# Editing a nanobody against a DUF4258 protein

The target is a DUF4258 domain-containing protein from Thermoproteota. The site on it combines strands bearing aromatic and aliphatic side chains, their neighbouring loops, and an acidic patch where a helix ends.

Target sequence: MVVLSPLYSLHVSKHARERMEERRVSLDEVIEALEDPVQIVYDEENDVYLALGSNEIAVVYAARGRVVEIVTVLRRQEYEALVGRLQGRRYKVVY

Starting nanobody: EVQLVESGGGLVQPGGSLTLSCAASGSISSFLVVAWYRQAPGKKRELVAGISSRGSTNYADSVKGRFTISRDNAKNSVYLQMNSLRAEDTAVYYCAVILTILDPRDHWGQGTLVTVSS

Modelled complex:
Amino acid sequence: MVVLSPLYSLHVSKHARERMEERRVSLDEVIEALEDPVQIVYDEENDVYLALGSNEIAVVYAARGRVVEIVTVLRRQEYEALVGRLQGRRYKVVY
Amino acid sequence: EVQLVESGGGLVQPGGSLTLSCAASGSISSFLVVAWYRQAPGKKRELVAGISSRGSTNYADSVKGRFTISRDNAKNSVYLQMNSLRAEDTAVYYCAVILTILDPRDHWGQGTLVTVSS
Repeated sequence: MVVLSPLYSLHVSKHARERMEERRVSLDEVIEALEDPVQIVYDEENDVYLALGSNEIAVVYAARGRVVEIVTVLRRQEYEALVGRLQGRRYKVVY
Repeated sequence: EVQLVESGGGLVQPGGSLTLSCAASGSISSFLVVAWYRQAPGKKRELVAGISSRGSTNYADSVKGRFTISRDNAKNSVYLQMNSLRAEDTAVYYCAVILTILDPRDHWGQGTLVTVSS
């Protein structure tokens, strides 16, 4: 568990670590995306958020009280393909 | 628990200016993103502006060039400078930490009312 701030801590799931290794995404890049997002959408079906960072990494996370659980990561192209097709139907833009 | 208190709202004429303040309990340098949202009667709450911990900003198209968001970590505060105000800007304005408000169970404060009227 990594403490993100005094108010929140960050938990990276095993699945997320595997995806990060496959895509060569560091923990620092995940944190950068969460700290500097250009868009965030909410997925009501799965109760998760997708944050696209200015660094072109998208982070899928669940907010669990004071813990941010990282579910997986996507490249910008994967994010755009997924969200662009279903925005307004499944994914609601919140930032 | 994060407590954010909005202030600075009021009645202003079209074309006027107003500065909103968002005061946080504790240090806002520990927040990822602080953003202003607004809600007019009968409408959904919408993003107005946000500022990241790194100082990057995001603005709704409807306010670009008129509104400026800034943060002052020493004062634990985020500010929204609103210029060239229009009737369409009339709303209750809320500040929030992005991670907090992205949870469906988020709690909103009282907000601060801005009324733009002749």

All structures and effects on binding described here are inferred by computation, not measured. Numbering is sequential along each chain, and residues belong to the binder unless marked as the target's.

Initially, the binding loop CDR2 faces target Glu35 and Asp36, while CDR1 and CDR3 cover largely nonpolar surface and the framework meets target Val94 and Tyr95. Each variant is built from and compared with the best design so far, called the current lead.

## Ser53 to Arg and Arg105 to Pro

What happens when CDR2 gains an arginine and CDR3 trades one for proline?

Prediction: The pair is expected to enhance affinity greatly and becomes the current lead. Ser53 only grazes target Glu35, whereas Arg53 forms a salt bridge with it. Position 105 swaps a faint contact with target Ala63 for one with target Val94. The pose shifts, bringing Leu32 onto target Pro37 and giving Asn58 a hydrogen bond to the backbone of target Val38. Charge pairing and a stiffer CDR3 may both help, but their effects cannot be separated.

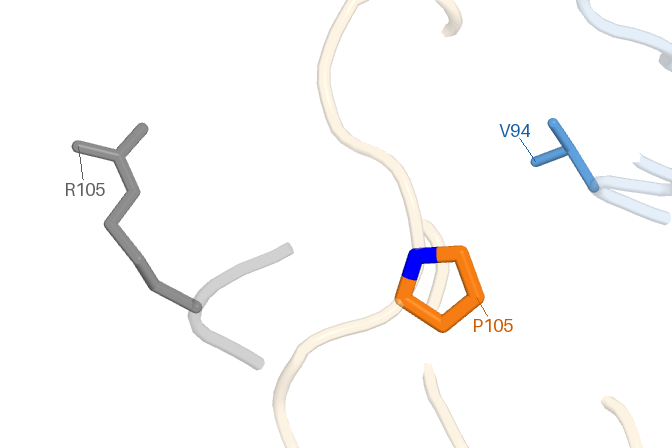
Arg105 to Pro near target Val94, with the old binder laid onto the new pose, the old side chain gray, the new one orange and the target blue. Only one of the repeated predictions is pictured each time, with dashes for its possible hydrogen bonds; only those that persist from model to model count as bonds in the text.

## Leu32 to Met, Thr57 to Ile and Leu102 to Ile

How does a hydrophobic replacement in each CDR fare?

Prediction: Predicted affinity decreases sharply, and the current lead stays. Met32 keeps target Pro37 but loses target Glu35, and Ile57 gives up threonine's marginal contacts. Ile102 meets the same residues as leucine, yet neighbouring Asp103 loses its salt bridge to target Arg66. Any of the edits could be responsible.

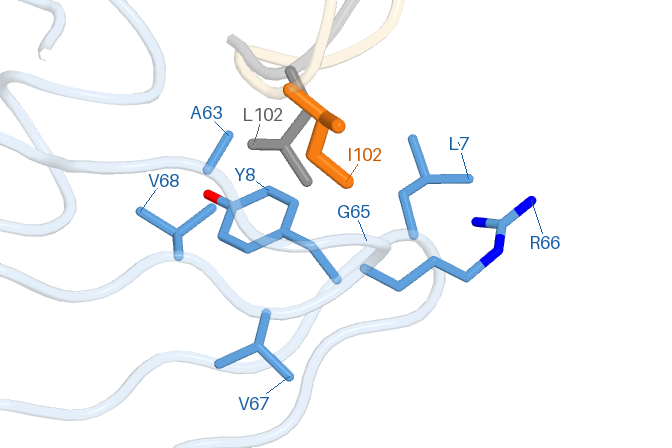
Leu102 to Ile among target Tyr8, Ala63, Arg66 and Val68.

## Asp106 to Pro

What does another proline in CDR3 do?

Prediction: It is predicted to be beneficial and is carried forward. Asp106 has no lasting target contact, and Pro106 only brushes target Val94. Nearby Pro104, however, settles against target Ile40 and Tyr49, although Asn58 and Thr100 lose some packing. Proline restricts the backbone, so the gain may come from loop shape.

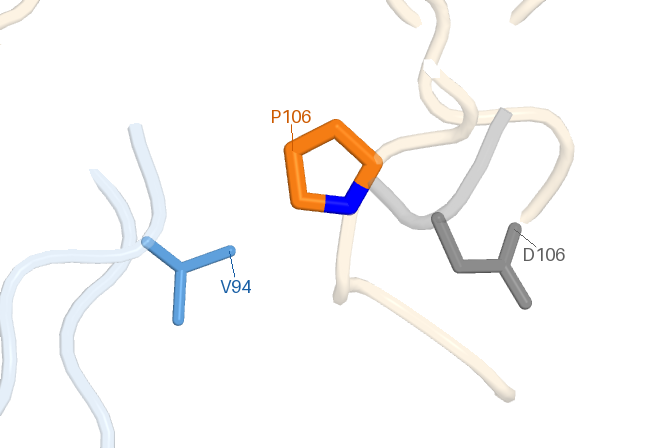
Asp106 to Pro near target Val94, with the old binder laid onto the new pose.

## Ser52 to Thr, Ile101 to Pro and Leu102 to Ala

What if CDR2 gains a methyl group while CDR3 sheds bulk?

Prediction: Predicted affinity increases, and all three edits join the current lead. Thr52 preserves serine's hydrogen bond to target Asp36. Pro101 retains packing against target Tyr8 and Leu34 and a backbone hydrogen bond to target Tyr61. Ala102 touches only target Arg66, much less surface than leucine covers. A compact, stiffer loop may fit more easily, though no edit is isolated.

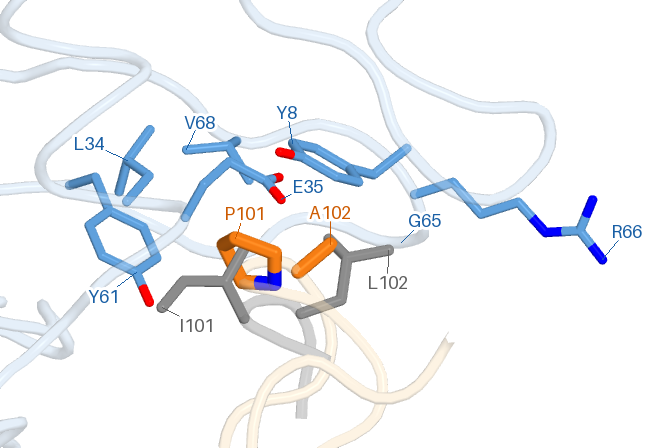
Leu102 to Ala and Ile101 to Pro near target Tyr8, Leu34, Tyr61 and Arg66.

## Ser56 to Thr

Does an extra methyl group matter at this CDR2 position?

Prediction: The edit is predicted to be neutral, so Ser56 remains. Either hydroxyl forms a hydrogen bond to target Asp36, which probably explains the tie. Added packing of Thr52 against target Pro37 brings no clear advantage.

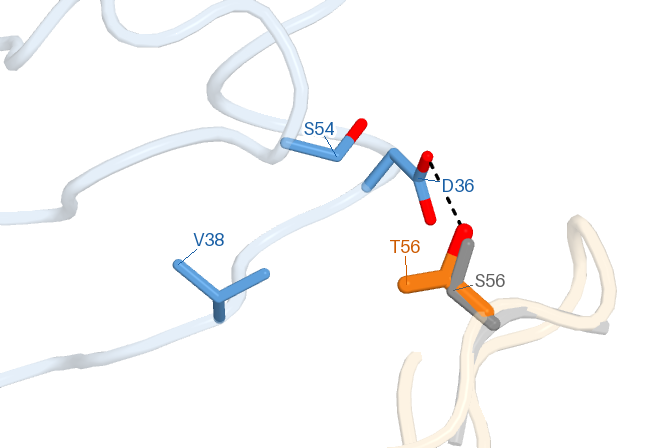
Ser56 to Thr beside target Asp36 and Val38.

## Ala102 to Arg

How does a long, charged side chain fare here in CDR3?

Prediction: It is expected to reduce affinity and is not kept. Alanine contacts only target Arg66, while arginine adds target Tyr8 and Gly65 and a hydrogen bond to the backbone of target Leu7. Placing two positive charges together and immobilizing a flexible side chain may cost more than these contacts return.

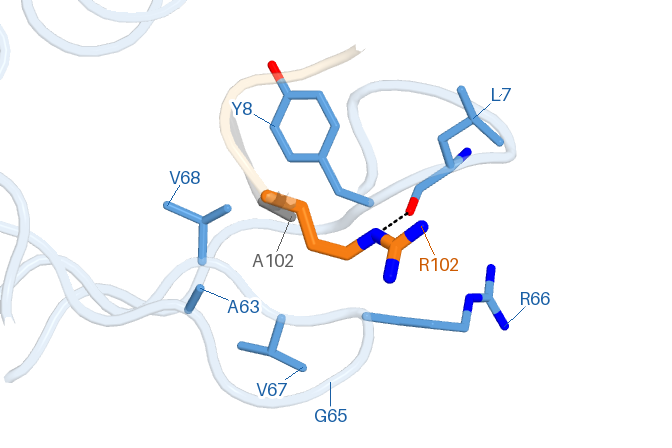
Ala102 to Arg among target Leu7, Tyr8, Gly65 and Arg66.

## Thr52 to Met, Pro101 to Tyr and Pro106 to Val

What follows from replacing a CDR2 hydroxyl and two CDR3 prolines?

Prediction: The variant is far inferior by the score and is dropped. It cannot be placed reliably on the target, so its contacts are unknown. Methionine lacks the hydroxyl that bonds to target Asp36, and removing the prolines may loosen CDR3 where it meets target Tyr8, Leu34 and Val94.

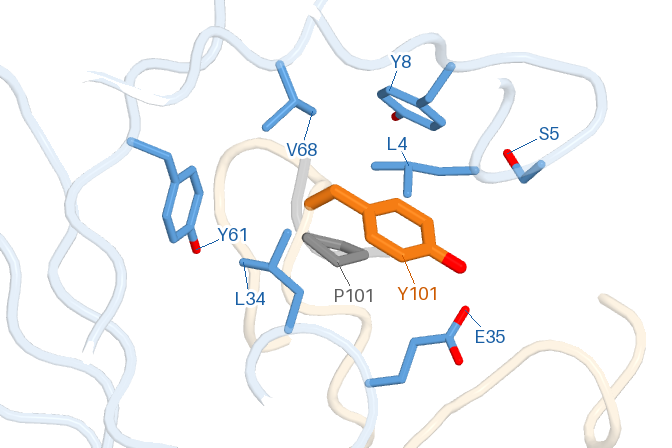
Pro101 to Tyr with target Tyr8, Leu34 and Tyr61.

## Thr100 to Asn

What changes when this CDR3 hydroxyl gives way to an amide?

Prediction: Predicted affinity is essentially unchanged, and Thr100 stays. Threonine rests against target Leu7 and Tyr8, while asparagine keeps only the tyrosine. The leucine contact therefore seems to contribute little.

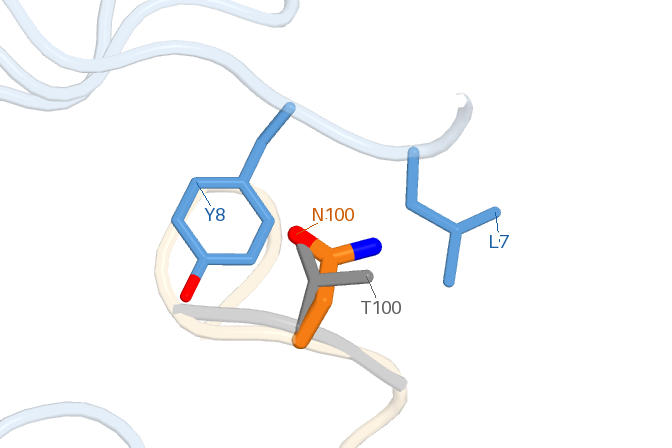
Thr100 to Asn beside target Leu7 and Tyr8.

## Thr52 to His

Does a ring suit this CDR2 position facing the acidic patch?

Prediction: Histidine is predicted to be strongly deleterious, so Thr52 is retained. Threonine's hydrogen bond to target Asp36 is replaced by one to the backbone of target Glu35, and Ser56 also loses its bond to the aspartate. A new salt bridge from Arg54 to target Asp36 does not compensate. The ring probably disrupts an arrangement suited to two small hydroxyl side chains.

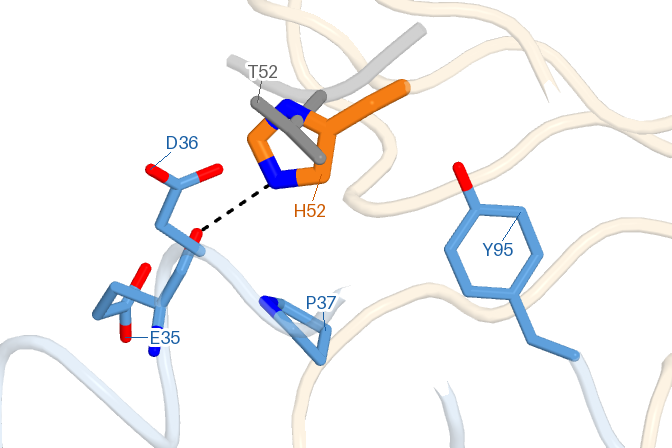
Thr52 to His near target Glu35, Asp36 and Pro37.

## Asn58 to Phe

What if an aromatic ring replaces the amide at the end of CDR2?

Prediction: Predicted affinity decreases steeply, and the edit is left out. Phenylalanine lies against target Val38 and Tyr95 but cannot reproduce asparagine's hydrogen bond to the backbone of target Val38. That polar link appears more valuable than added hydrophobic contact.

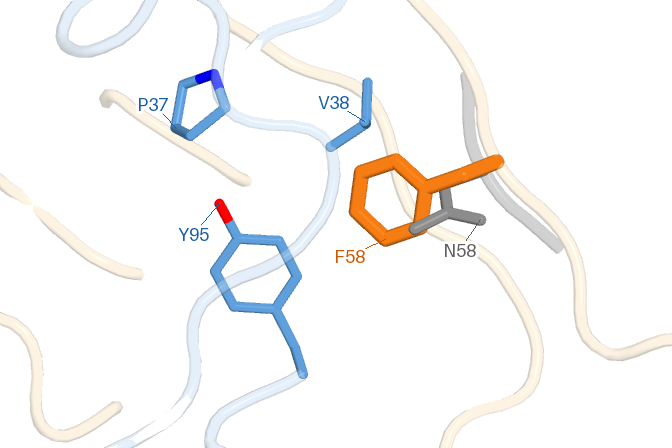
Asn58 to Phe beside target Val38 and Tyr95.

## Leu32 to Ile, Arg53 to Leu and Asn58 to Ser

How does a CDR1 isomer combine with two shorter CDR2 side chains?

Prediction: The combination is expected to reduce affinity, leaving the current lead in place. Ile32 loses target Pro37, Leu53 touches target Glu35 without pairing with its charge, and Ser58 hydrogen-bonds to target Tyr95 instead of target Val38. Arg54 takes over the salt bridge to target Glu35, which may cushion these losses.

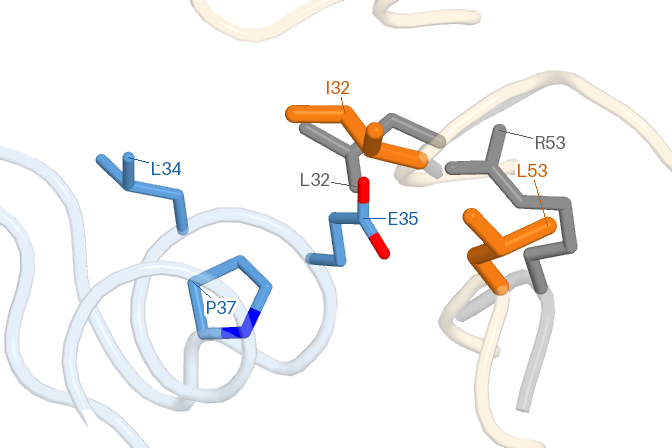
Leu32 to Ile and Arg53 to Leu near target Leu34, Glu35 and Pro37.

## Asn58 to Pro, Ala102 to Gly and Pro106 to Ala

What comes of restricting CDR2 while making CDR3 more flexible?

Prediction: These edits are predicted to be highly deleterious together, and none is kept. Pro58 contacts target Val38 and Tyr95 without asparagine's hydrogen bond. In a shifted pose, Gly102 leaves target Arg66 for a backbone hydrogen bond to target Tyr49, and Ala106 loses target Val94. Both the missing amide and a looser CDR3 could contribute.

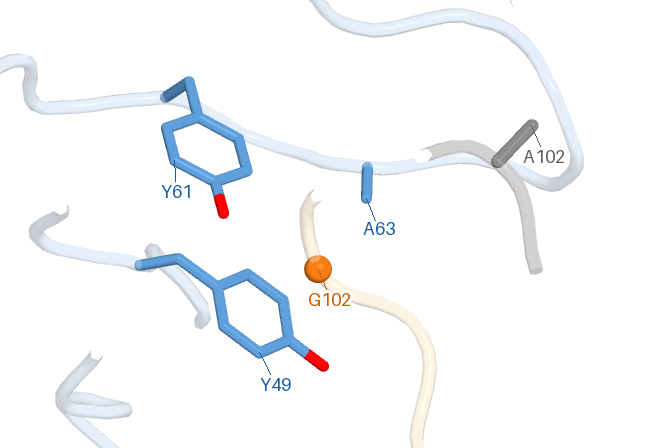
Ala102 to Gly near target Tyr49, Tyr61 and Ala63, with the old binder laid onto the new pose.

## Pro104 to Asp

How does a negative charge compare with this CDR3 proline?

Prediction: Aspartate is inferior by the score, so Pro104 stays. Proline sits against target Tyr49 and Tyr61. Aspartate keeps the former, adding a hydrogen bond to it and a salt bridge to target Lys92, but Ala102 and Pro106 lose their packing. The polar gains may not repay the lost rigidity and the cost of stripping water from a carboxylate.

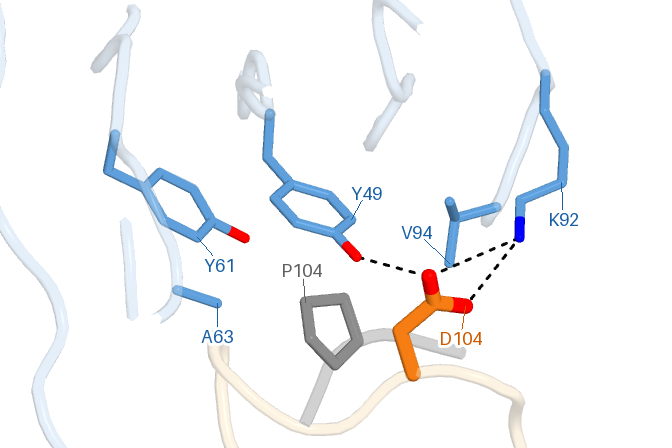
Pro104 to Asp among target Tyr49, Tyr61 and Lys92.

## Leu32 to Ile and Gly50 to Glu

What happens when isoleucine in CDR1 accompanies an acid in CDR2?

Prediction: The pair is expected to reduce affinity greatly and is set aside. No trustworthy pose emerges, so contacts cannot explain the result. In the current lead, Leu32 meets target Glu35 and Pro37, and Gly50 skims target Tyr95. Glutamate might crowd that tyrosine or be repelled by the acidic patch.

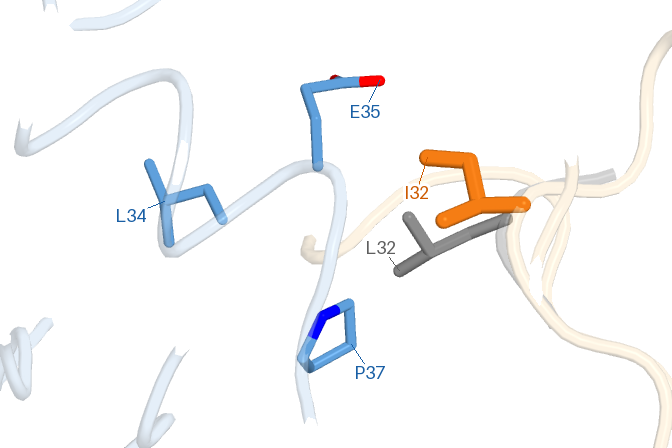
Leu32 to Ile near target Glu35 and Pro37, with the variant laid onto the earlier design's pose.

## Ser56 to Asn, Ala102 to Tyr and Pro106 to Leu

How do larger side chains across CDR2 and CDR3 fare?

Prediction: Predicted affinity decreases, and the current lead holds. Asn56 touches target Asp36 without serine's hydrogen bond, and Leu106 scarcely reaches target Val94, where proline packs. Tyr102 extends beyond target Arg66 to target Tyr8 and Gly65, apparently without making up for those losses.

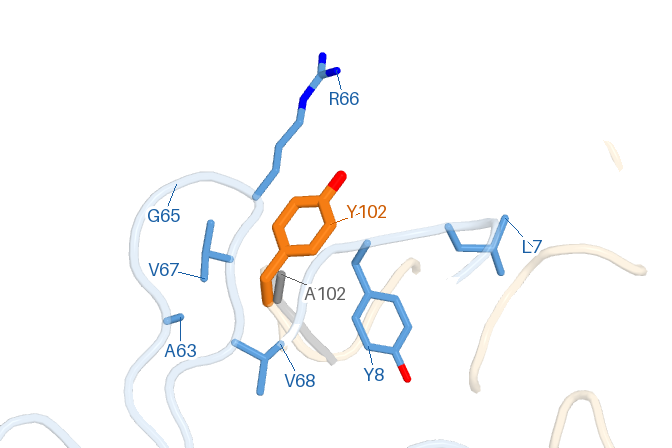
Ala102 to Tyr among target Tyr8, Gly65 and Arg66.

## Leu32 to Trp, Val33 to Phe and Pro104 to Ile

What do two aromatic residues in CDR1 and an isoleucine in CDR3 bring?

Prediction: The result is markedly inferior by the score and is not carried forward. Trp32 leaves target Glu35 and hydrogen-bonds to the backbone of target Leu34, and both aromatics reach target Ile40. Meanwhile, Ile104 loses target Tyr61, Ile98 loses target Tyr95, and Pro106 loses target Val94. Added CDR1 bulk, the missing proline or both may unseat CDR3.

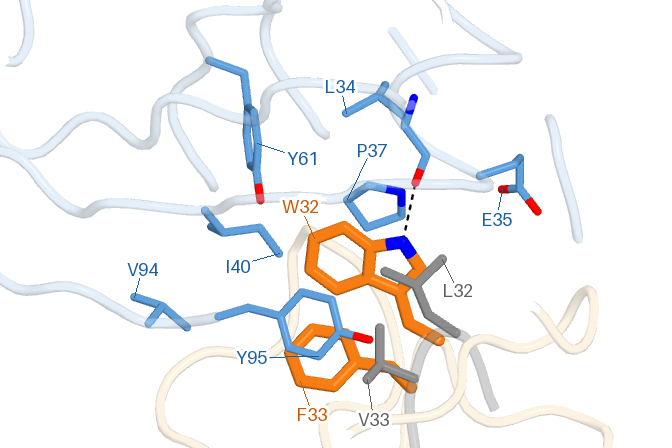
Leu32 to Trp and Val33 to Phe near target Leu34, Pro37, Ile40 and Tyr95.

## Gly50 to Trp and Ile51 to Leu

What if CDR2 begins with a large ring followed by leucine?

Prediction: The pair is predicted to be deleterious and is not adopted. Where glycine hardly meets the target, Trp50 covers target Val38, Ile40 and Tyr95 and hydrogen-bonds to the backbone of target Pro37. Leu51 makes no persistent contact. However, Val33 and Ile98 lose target Tyr95, and Tyr37 loses its hydrogen bond to target Val94. Tryptophan seems to gain its contacts by displacing existing ones.

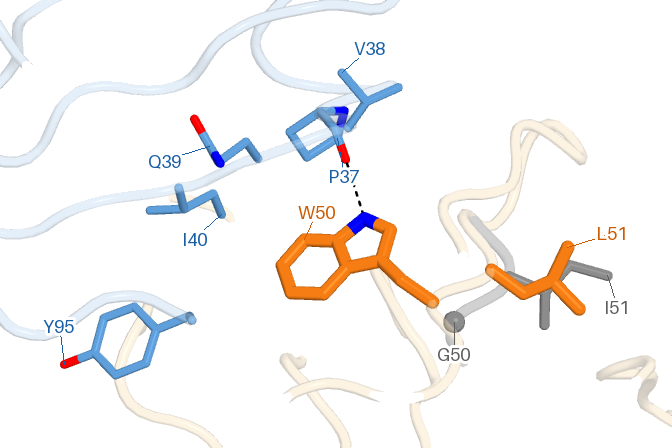
Gly50 to Trp and Ile51 to Leu near target Pro37, Val38, Ile40 and Tyr95.

## The combined edits

The best design overall carries Ser52 to Thr, Ser53 to Arg, Ile101 to Pro, Leu102 to Ala, Arg105 to Pro and Asp106 to Pro. Its predicted affinity is far above that of the starting nanobody, and its interface is modelled with confidence.

Final nanobody: EVQLVESGGGLVQPGGSLTLSCAASGSISSFLVVAWYRQAPGKKRELVAGITRRGSTNYADSVKGRFTISRDNAKNSVYLQMNSLRAEDTAVYYCAVILTPADPPPHWGQGTLVTVSS

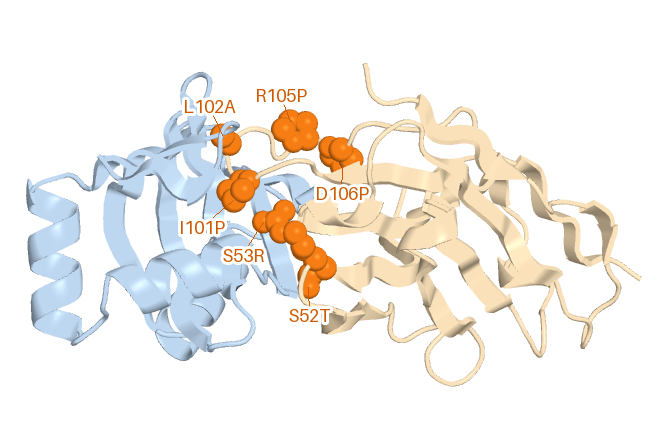
The whole final complex, with the target pale blue, the binder pale orange and side chains that differ from the start as orange spheres.

## What does this target want from a binder?

In CDR2, the predictions favor precise polar contacts: small hydroxyl side chains at positions 52 and 56 for target Asp36, arginine at 53 for target Glu35, and asparagine at 58 for the backbone of target Val38.

Elsewhere they favor modest nonpolar side chains, with Leu32 against target Pro37, and Val33, Leu47 and Ile98 around target Tyr95. Framework Tyr37 adds a hydrogen bond to the backbone of target Val94. The preferred CDR3 is rich in proline, with Pro101 on target Tyr8 and Leu34, Pro104 on target Tyr49 and Tyr61, Pro106 on target Val94, and a small Ala102 beside target Arg66. Single edits support the choices at binder positions 52, 58, 102, 104 and 106, while those at 32, 33, 53, 101 and 105 rest on combinations. Position 56 accepts serine or threonine, and position 100 threonine or asparagine.

The predictions argue against rings at binder positions 52 and 58, arginine at 102 and removal of the CDR3 prolines, and less directly against bulk at 32, 33 and 50. On this surface, they favor preserving well-placed hydrogen bonds and loop shape over adding contacts.